An arginine at the very end of the target chain marked one edge of the binding site, next to a largely hydrophobic surface of strands. The target was a PepSY domain-containing protein from Alphaproteobacteria, and the binder was a nanobody.

Target sequence: MVLVLLSLPPARAQQAEVKEAAQSFNCKPTKLEVMKQVTGRMPETLYKVSCATPKDAFVLVQCRNRTCTVIR

Starting nanobody: QLQLVETGGGLVKPGGSLRLSCVVSGFTVSNHLMAWVRQAPGKELEWVSSIVARFDFIYYEDSVKGRFTISTDNAKNTLYLQMSSLKPEDTAVYYCARSVYFSRSTPGEFAHWGQGTQVTVSS

All structures, and the effect of every swap, were inferred by computation rather than measured. Numbering runs sequentially along each chain, without an antibody scheme. Each round altered the best design so far, called the incumbent.

In round 1, the His32Trp and Val100Ile variant was predicted to bind more weakly than the starting design. Binder His32, in CDR1, had hydrogen-bonded to the backbone of that terminal target residue, Arg72, while Val100, in CDR3, had rested against target Phe25 and Arg72. The variant could not be placed reliably, so crowding by the larger side chains was only a possibility.

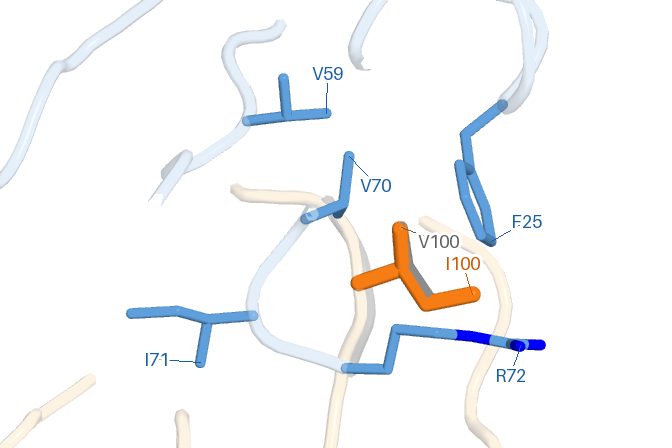
Val100Ile near target Phe25 and Arg72, with the old side chain gray, the new one orange and target residues blue. These views use one predicted model apiece and draw its polar contacts as dashes; some don't hold up in repeat predictions, and the text doesn't count them.

Round 2 paired His32Trp with Ser105Asn: a worse predicted binder. Binder Ser105 had only grazed target Lys55 and Asp56. No dependable arrangement emerged, and suspicion fell on the tryptophan shared with round 1, although it was never tested alone.

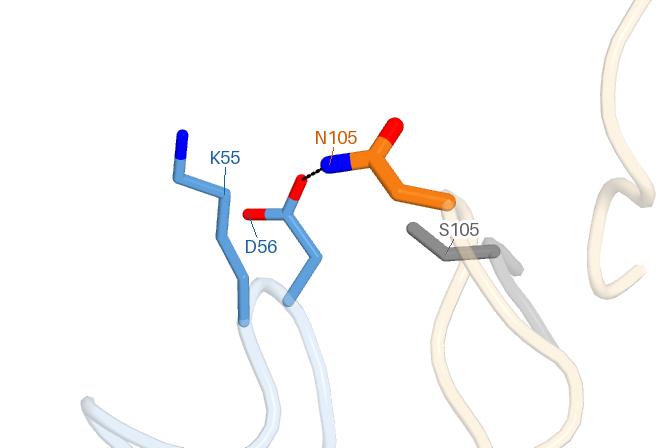
Ser105Asn beside target Lys55 and Asp56.

In round 3, the affinity of the Asn31Leu and Arg98Tyr variant was estimated to be lower than the incumbent's. Binder Asn31 had scarcely reached target Ile71, whereas Arg98 had lain against target Arg72. A rigid ring may have been a poor substitute for flexible arginine, but the new geometry was uncertain.

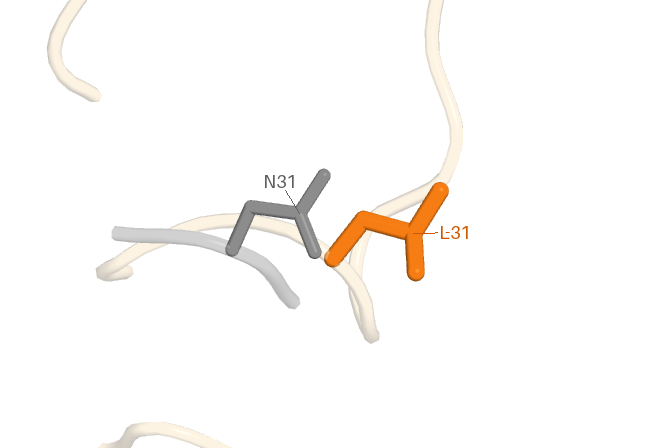
Asn31Leu, with no target residue near enough to draw.

Round 4 examined His32Ile with Arg54Glu, and modelled binding was diminished. Binder Arg54, in CDR2, had formed a salt bridge with target Glu44 and a hydrogen bond with target Gln62. Glutamate could repel Glu44, and isoleucine could not supply histidine's hydrogen bond, though no trustworthy structure confirmed either idea.

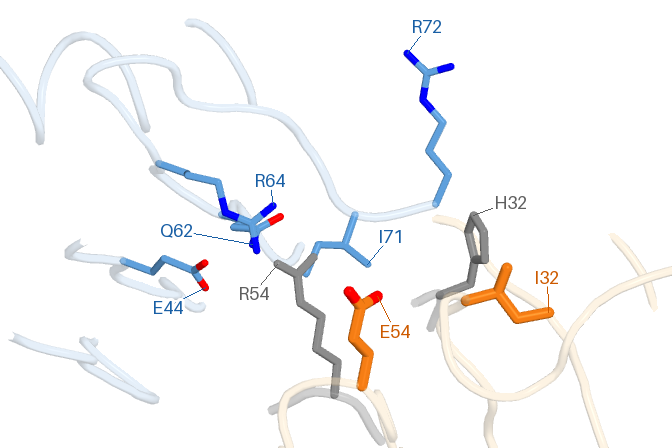
Arg54Glu and His32Ile with target Glu44, Gln62, Arg64 and Arg72.

Once Leu33Val and Phe57Pro were in the sequence, in round 5, expected affinity was lower. Binder Leu33 had only brushed the target, but Phe57 had nestled among target Met35, Leu46, Phe58 and Leu60. Proline would remove that aromatic cover and constrain the backbone, perhaps explaining why the variant found no clear placement.

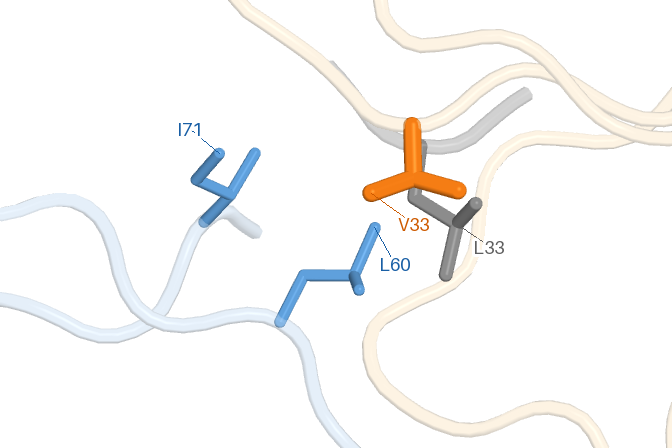
Leu33Val near target Leu60 and Ile71.

With Arg54Lys and Tyr101Trp in round 6, predicted engagement remained about steady. The lysine preserved the salt bridge to target Glu44. The tryptophan lost tyrosine's hydrogen bond to the backbone of target Phe25 but lay across target Phe25, Asn26, Pro54, Ala57 and Val59, possibly an even trade. Neither swap was kept.

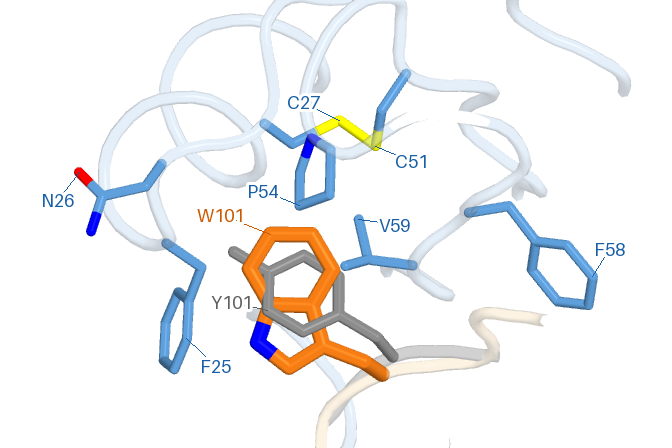
Tyr101Trp among target Phe25, Asn26, Pro54 and Val59.

In round 7, the Leu33Val and Ser105Gln variant was computed to bind about as strongly as the incumbent. The valine settled against target Ile71, and the glutamine made no lasting contact. This tolerance of valine pointed to proline as the likelier problem in round 5. The starting design stayed.

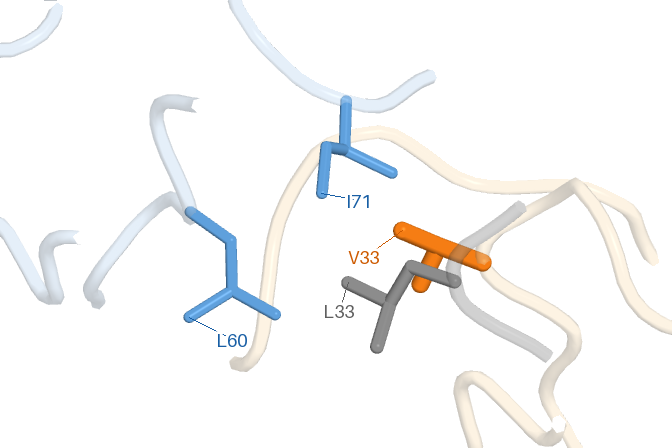
Leu33Val alongside target Leu60 and Ile71.

Round 8 brought Asn31Trp and Phe57Trp: a poorer binder by prediction. The hydrophobic patch under binder Phe57 may have been too snug for tryptophan's double ring. However, the complex was modelled without confidence, and added bulk at binder position 31 could also have mattered.

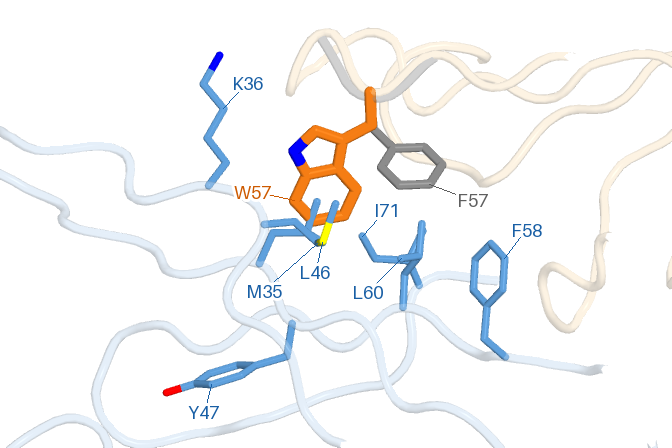
Phe57Trp, laid onto the earlier design's pose, with target Met35, Leu46, Phe58 and Leu60.

In round 9, the affinity of the Phe55Tyr and Phe102His variant was estimated to be higher than the incumbent's. Binder Tyr55 retained the ring's contacts with target Leu46, Gln62 and Ile71, also leaned on target Lys36, Val38 and Glu44, and hydrogen-bonded to Glu44 and Gln62. A hydroxyl-bearing ring plausibly suited this partly greasy, partly polar spot.

Binder His102 kept the backbone hydrogen bond and side-chain contact with target Phe58, while binder His32 stopped resting against target Arg72. Neither swap was isolated, and both entered the new incumbent.

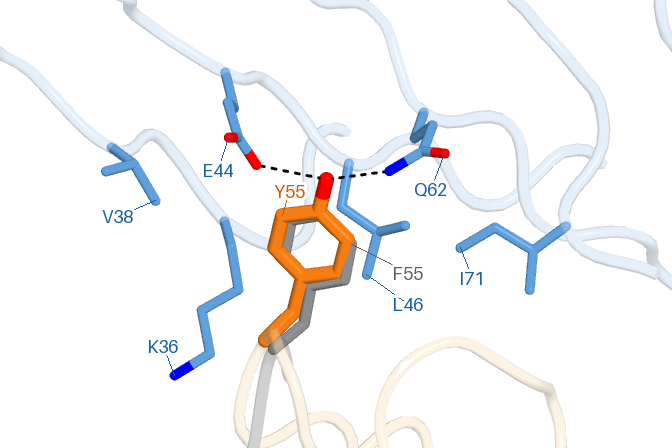
Phe55Tyr among target Lys36, Val38, Glu44, Leu46, Gln62 and Ile71.

Round 10 examined Tyr55Ala with Asp56Asn, and predicted binding was greatly diminished. Alanine removed both the ring and the hydroxyl, whereas binder Asp56 had only skimmed target Lys36. Losing tyrosine seemed the likelier cause, although no reliable complex was obtained.

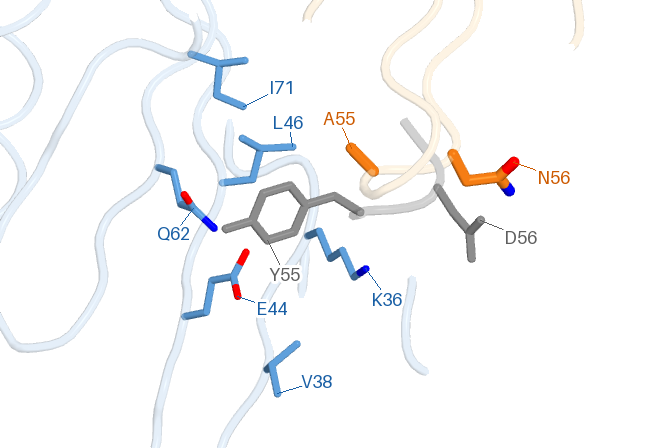
Tyr55Ala and Asp56Asn near target Lys36, Glu44, Leu46 and Gln62.

Once Phe57Tyr and Val100Gln were introduced in round 11, computed affinity was lower. Binder Tyr57 still covered the same hydrophobic patch, and Gln100 still met target Phe25 and Arg72. The contacts did not explain the decline, though burying polar groups without partners may have carried a cost. Binder Tyr59 also lost its contact with target Phe58.

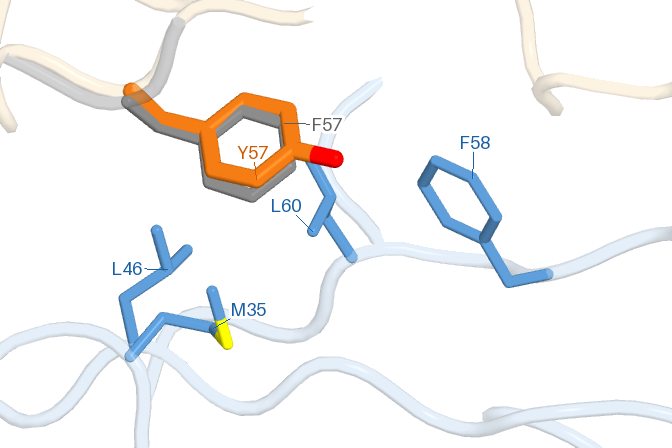
Phe57Tyr against target Met35, Leu46, Phe58 and Leu60.

With Tyr55Phe and Arg104Pro in round 12, modelled engagement faded. The phenylalanine lacked tyrosine's hydrogen bonds to target Glu44 and Gln62. The proline's contact with target Asp56 and a restored bond from binder Arg54 to Gln62 apparently did not compensate. Together with round 9, this suggested that the hydroxyl mattered.

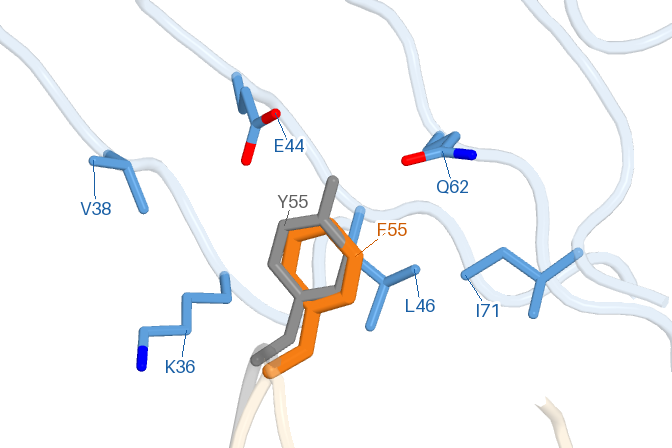
Tyr55Phe with target Glu44, Leu46, Gln62 and Ile71.

In round 13, the Tyr55Pro and Ser105Arg variant was predicted to bind far more weakly than the incumbent. Proline removed tyrosine's ring and could have distorted CDR2, while arginine may have put positive charge near target Lys55. The binder's position was too uncertain to separate these effects.

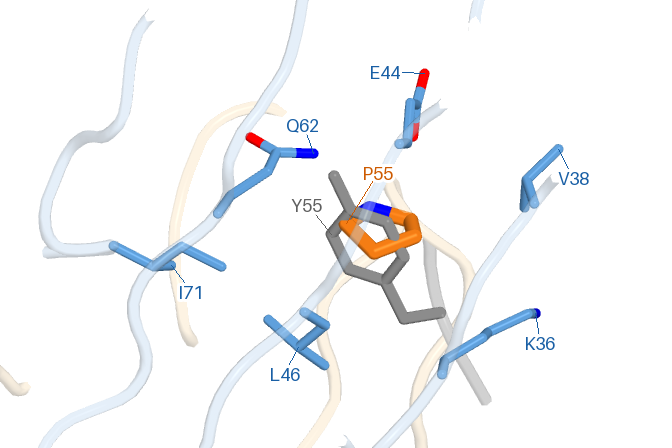
Tyr55Pro near target Val38, Glu44, Leu46 and Gln62.

Round 14 combined Arg98Trp and Val100Tyr: a much worse predicted binder. In the incumbent, binder Arg98 hydrogen-bonded to the backbone of target Arg72, and Val100 touched target Phe25 and Arg72. Two large rings may have overfilled this corner, though no convincing structure showed it.

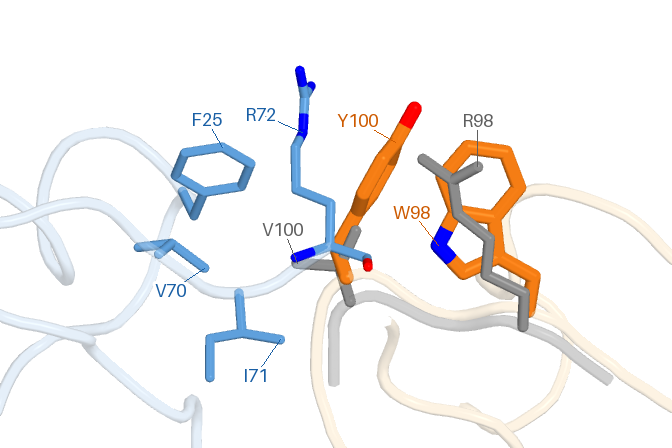
Val100Tyr and Arg98Trp with target Phe25, Val70, Ile71 and Arg72.

In round 15, the affinity of the Arg54Gly and Tyr59Trp variant was estimated to be far below the incumbent's. Glycine could not form the salt bridge to target Glu44 that lysine had preserved, and tryptophan enlarged a ring that had rested on target Phe58. With the complex unresolved, either could have been responsible.

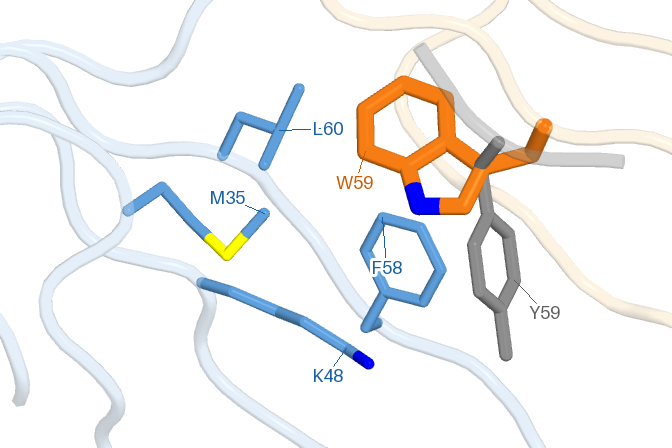
Tyr59Trp near target Met35, Lys48, Phe58 and Leu60.

Round 16 examined Glu109Leu with Phe110Gly, and predicted binding was enhanced. Neither original CDR3 residue had made steady contact. The leucine now met target Pro54, a natural nonpolar partner, and binder Ser103 regained contact with target Ala57. The glycine stayed out of the interface but may have loosened the loop. Both swaps were carried forward.

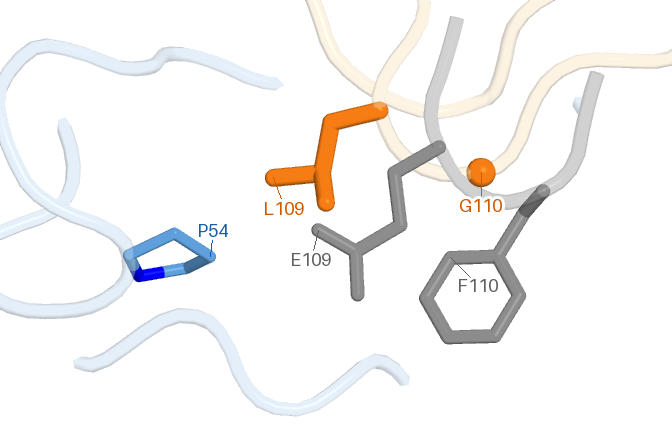
Glu109Leu and Phe110Gly with target Pro54.

Once Ser99Gly and Pro107Val were added in round 17, expected affinity was higher. Their own contacts offered no explanation, since the glycine only grazed target Arg72 and the valine had no steady partner. The loop may instead have resettled. Binder Tyr101 gave up its hydrogen bond to the backbone of target Phe25 and lay against target Phe25 and Phe58. Target Arg72 gained contact with binder Leu33 but lost its hydrogen bond with Arg98 and its contact with Val100. This variant became the incumbent.

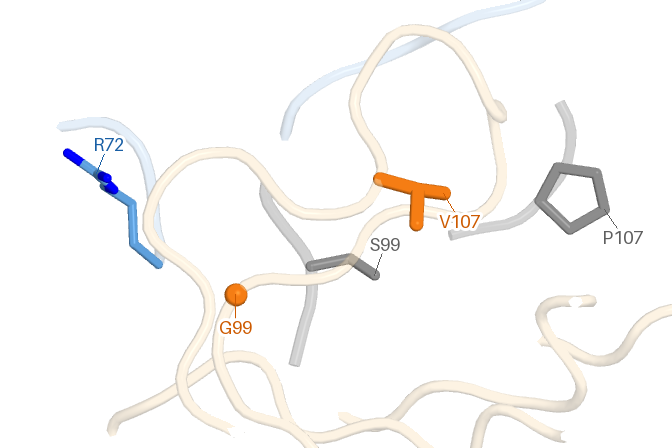
Ser99Gly and Pro107Val with target Arg72.

With Ile58Thr and Tyr59Val in round 18, predicted engagement weakened. Binder position 58 had no lasting target contact before or after. The short valine hardly reached target Phe58, where tyrosine had rested, so lost aromatic contact was a plausible cause.

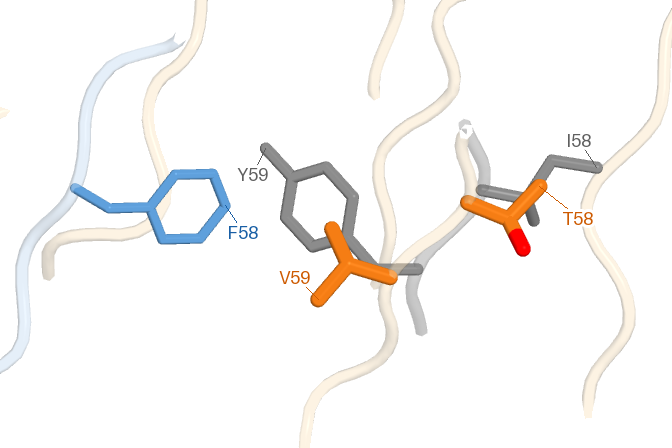
Tyr59Val and Ile58Thr beside target Phe58.

The best design was therefore that of round 17, carrying Phe55Tyr, Ser99Gly, Phe102His, Pro107Val, Glu109Leu and Phe110Gly. It was predicted to bind far better than the start, with a confidently modelled interface.

Final nanobody: QLQLVETGGGLVKPGGSLRLSCVVSGFTVSNHLMAWVRQAPGKELEWVSSIVARYDFIYYEDSVKGRFTISTDNAKNTLYLQMSSLKPEDTAVYYCARGVYHSRSTVGLGAHWGQGTQVTVSS

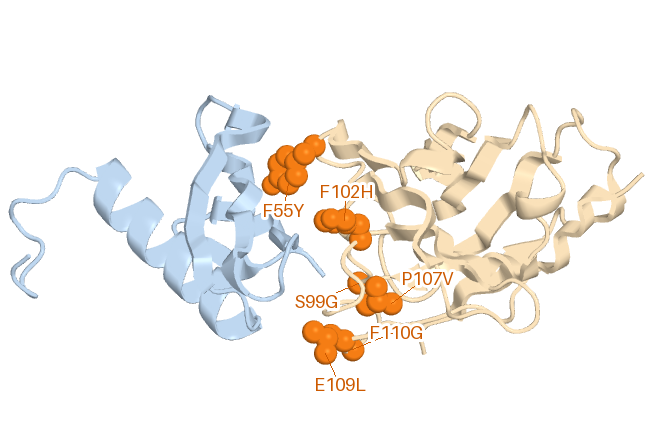
The whole final complex, with the target pale blue, the binder pale orange and side chains that differ from the start as orange spheres.

The predictions favored a CDR2 that laid aromatic rings across the target's strands. That meant binder Tyr55 hydrogen-bonded to target Glu44 and Gln62, binder Phe57 over target Met35, Leu46, Phe58 and Leu60, and binder Tyr59 against target Phe58. Arginine or lysine at binder position 54 supplied a positive partner for Glu44.

Elsewhere in the favored design, binder His32, Leu33 and Arg98 held target Arg72. Binder Tyr101 sat among target Phe25, Phe58, Val59 and Leu60, and His102 hydrogen-bonded to the backbone of target Asp56. CDR3 fared better with glycines at 99 and 110 and nonpolar residues at 107 and 109, although these were judged only in pairs.

With the same caution, the predictions disfavored alanine or proline at binder position 55, replacing Phe57, shrinking Tyr59, removing the positive charge at 54, and adding bulky rings at 32, 98 or 100 around the target's terminal arginine.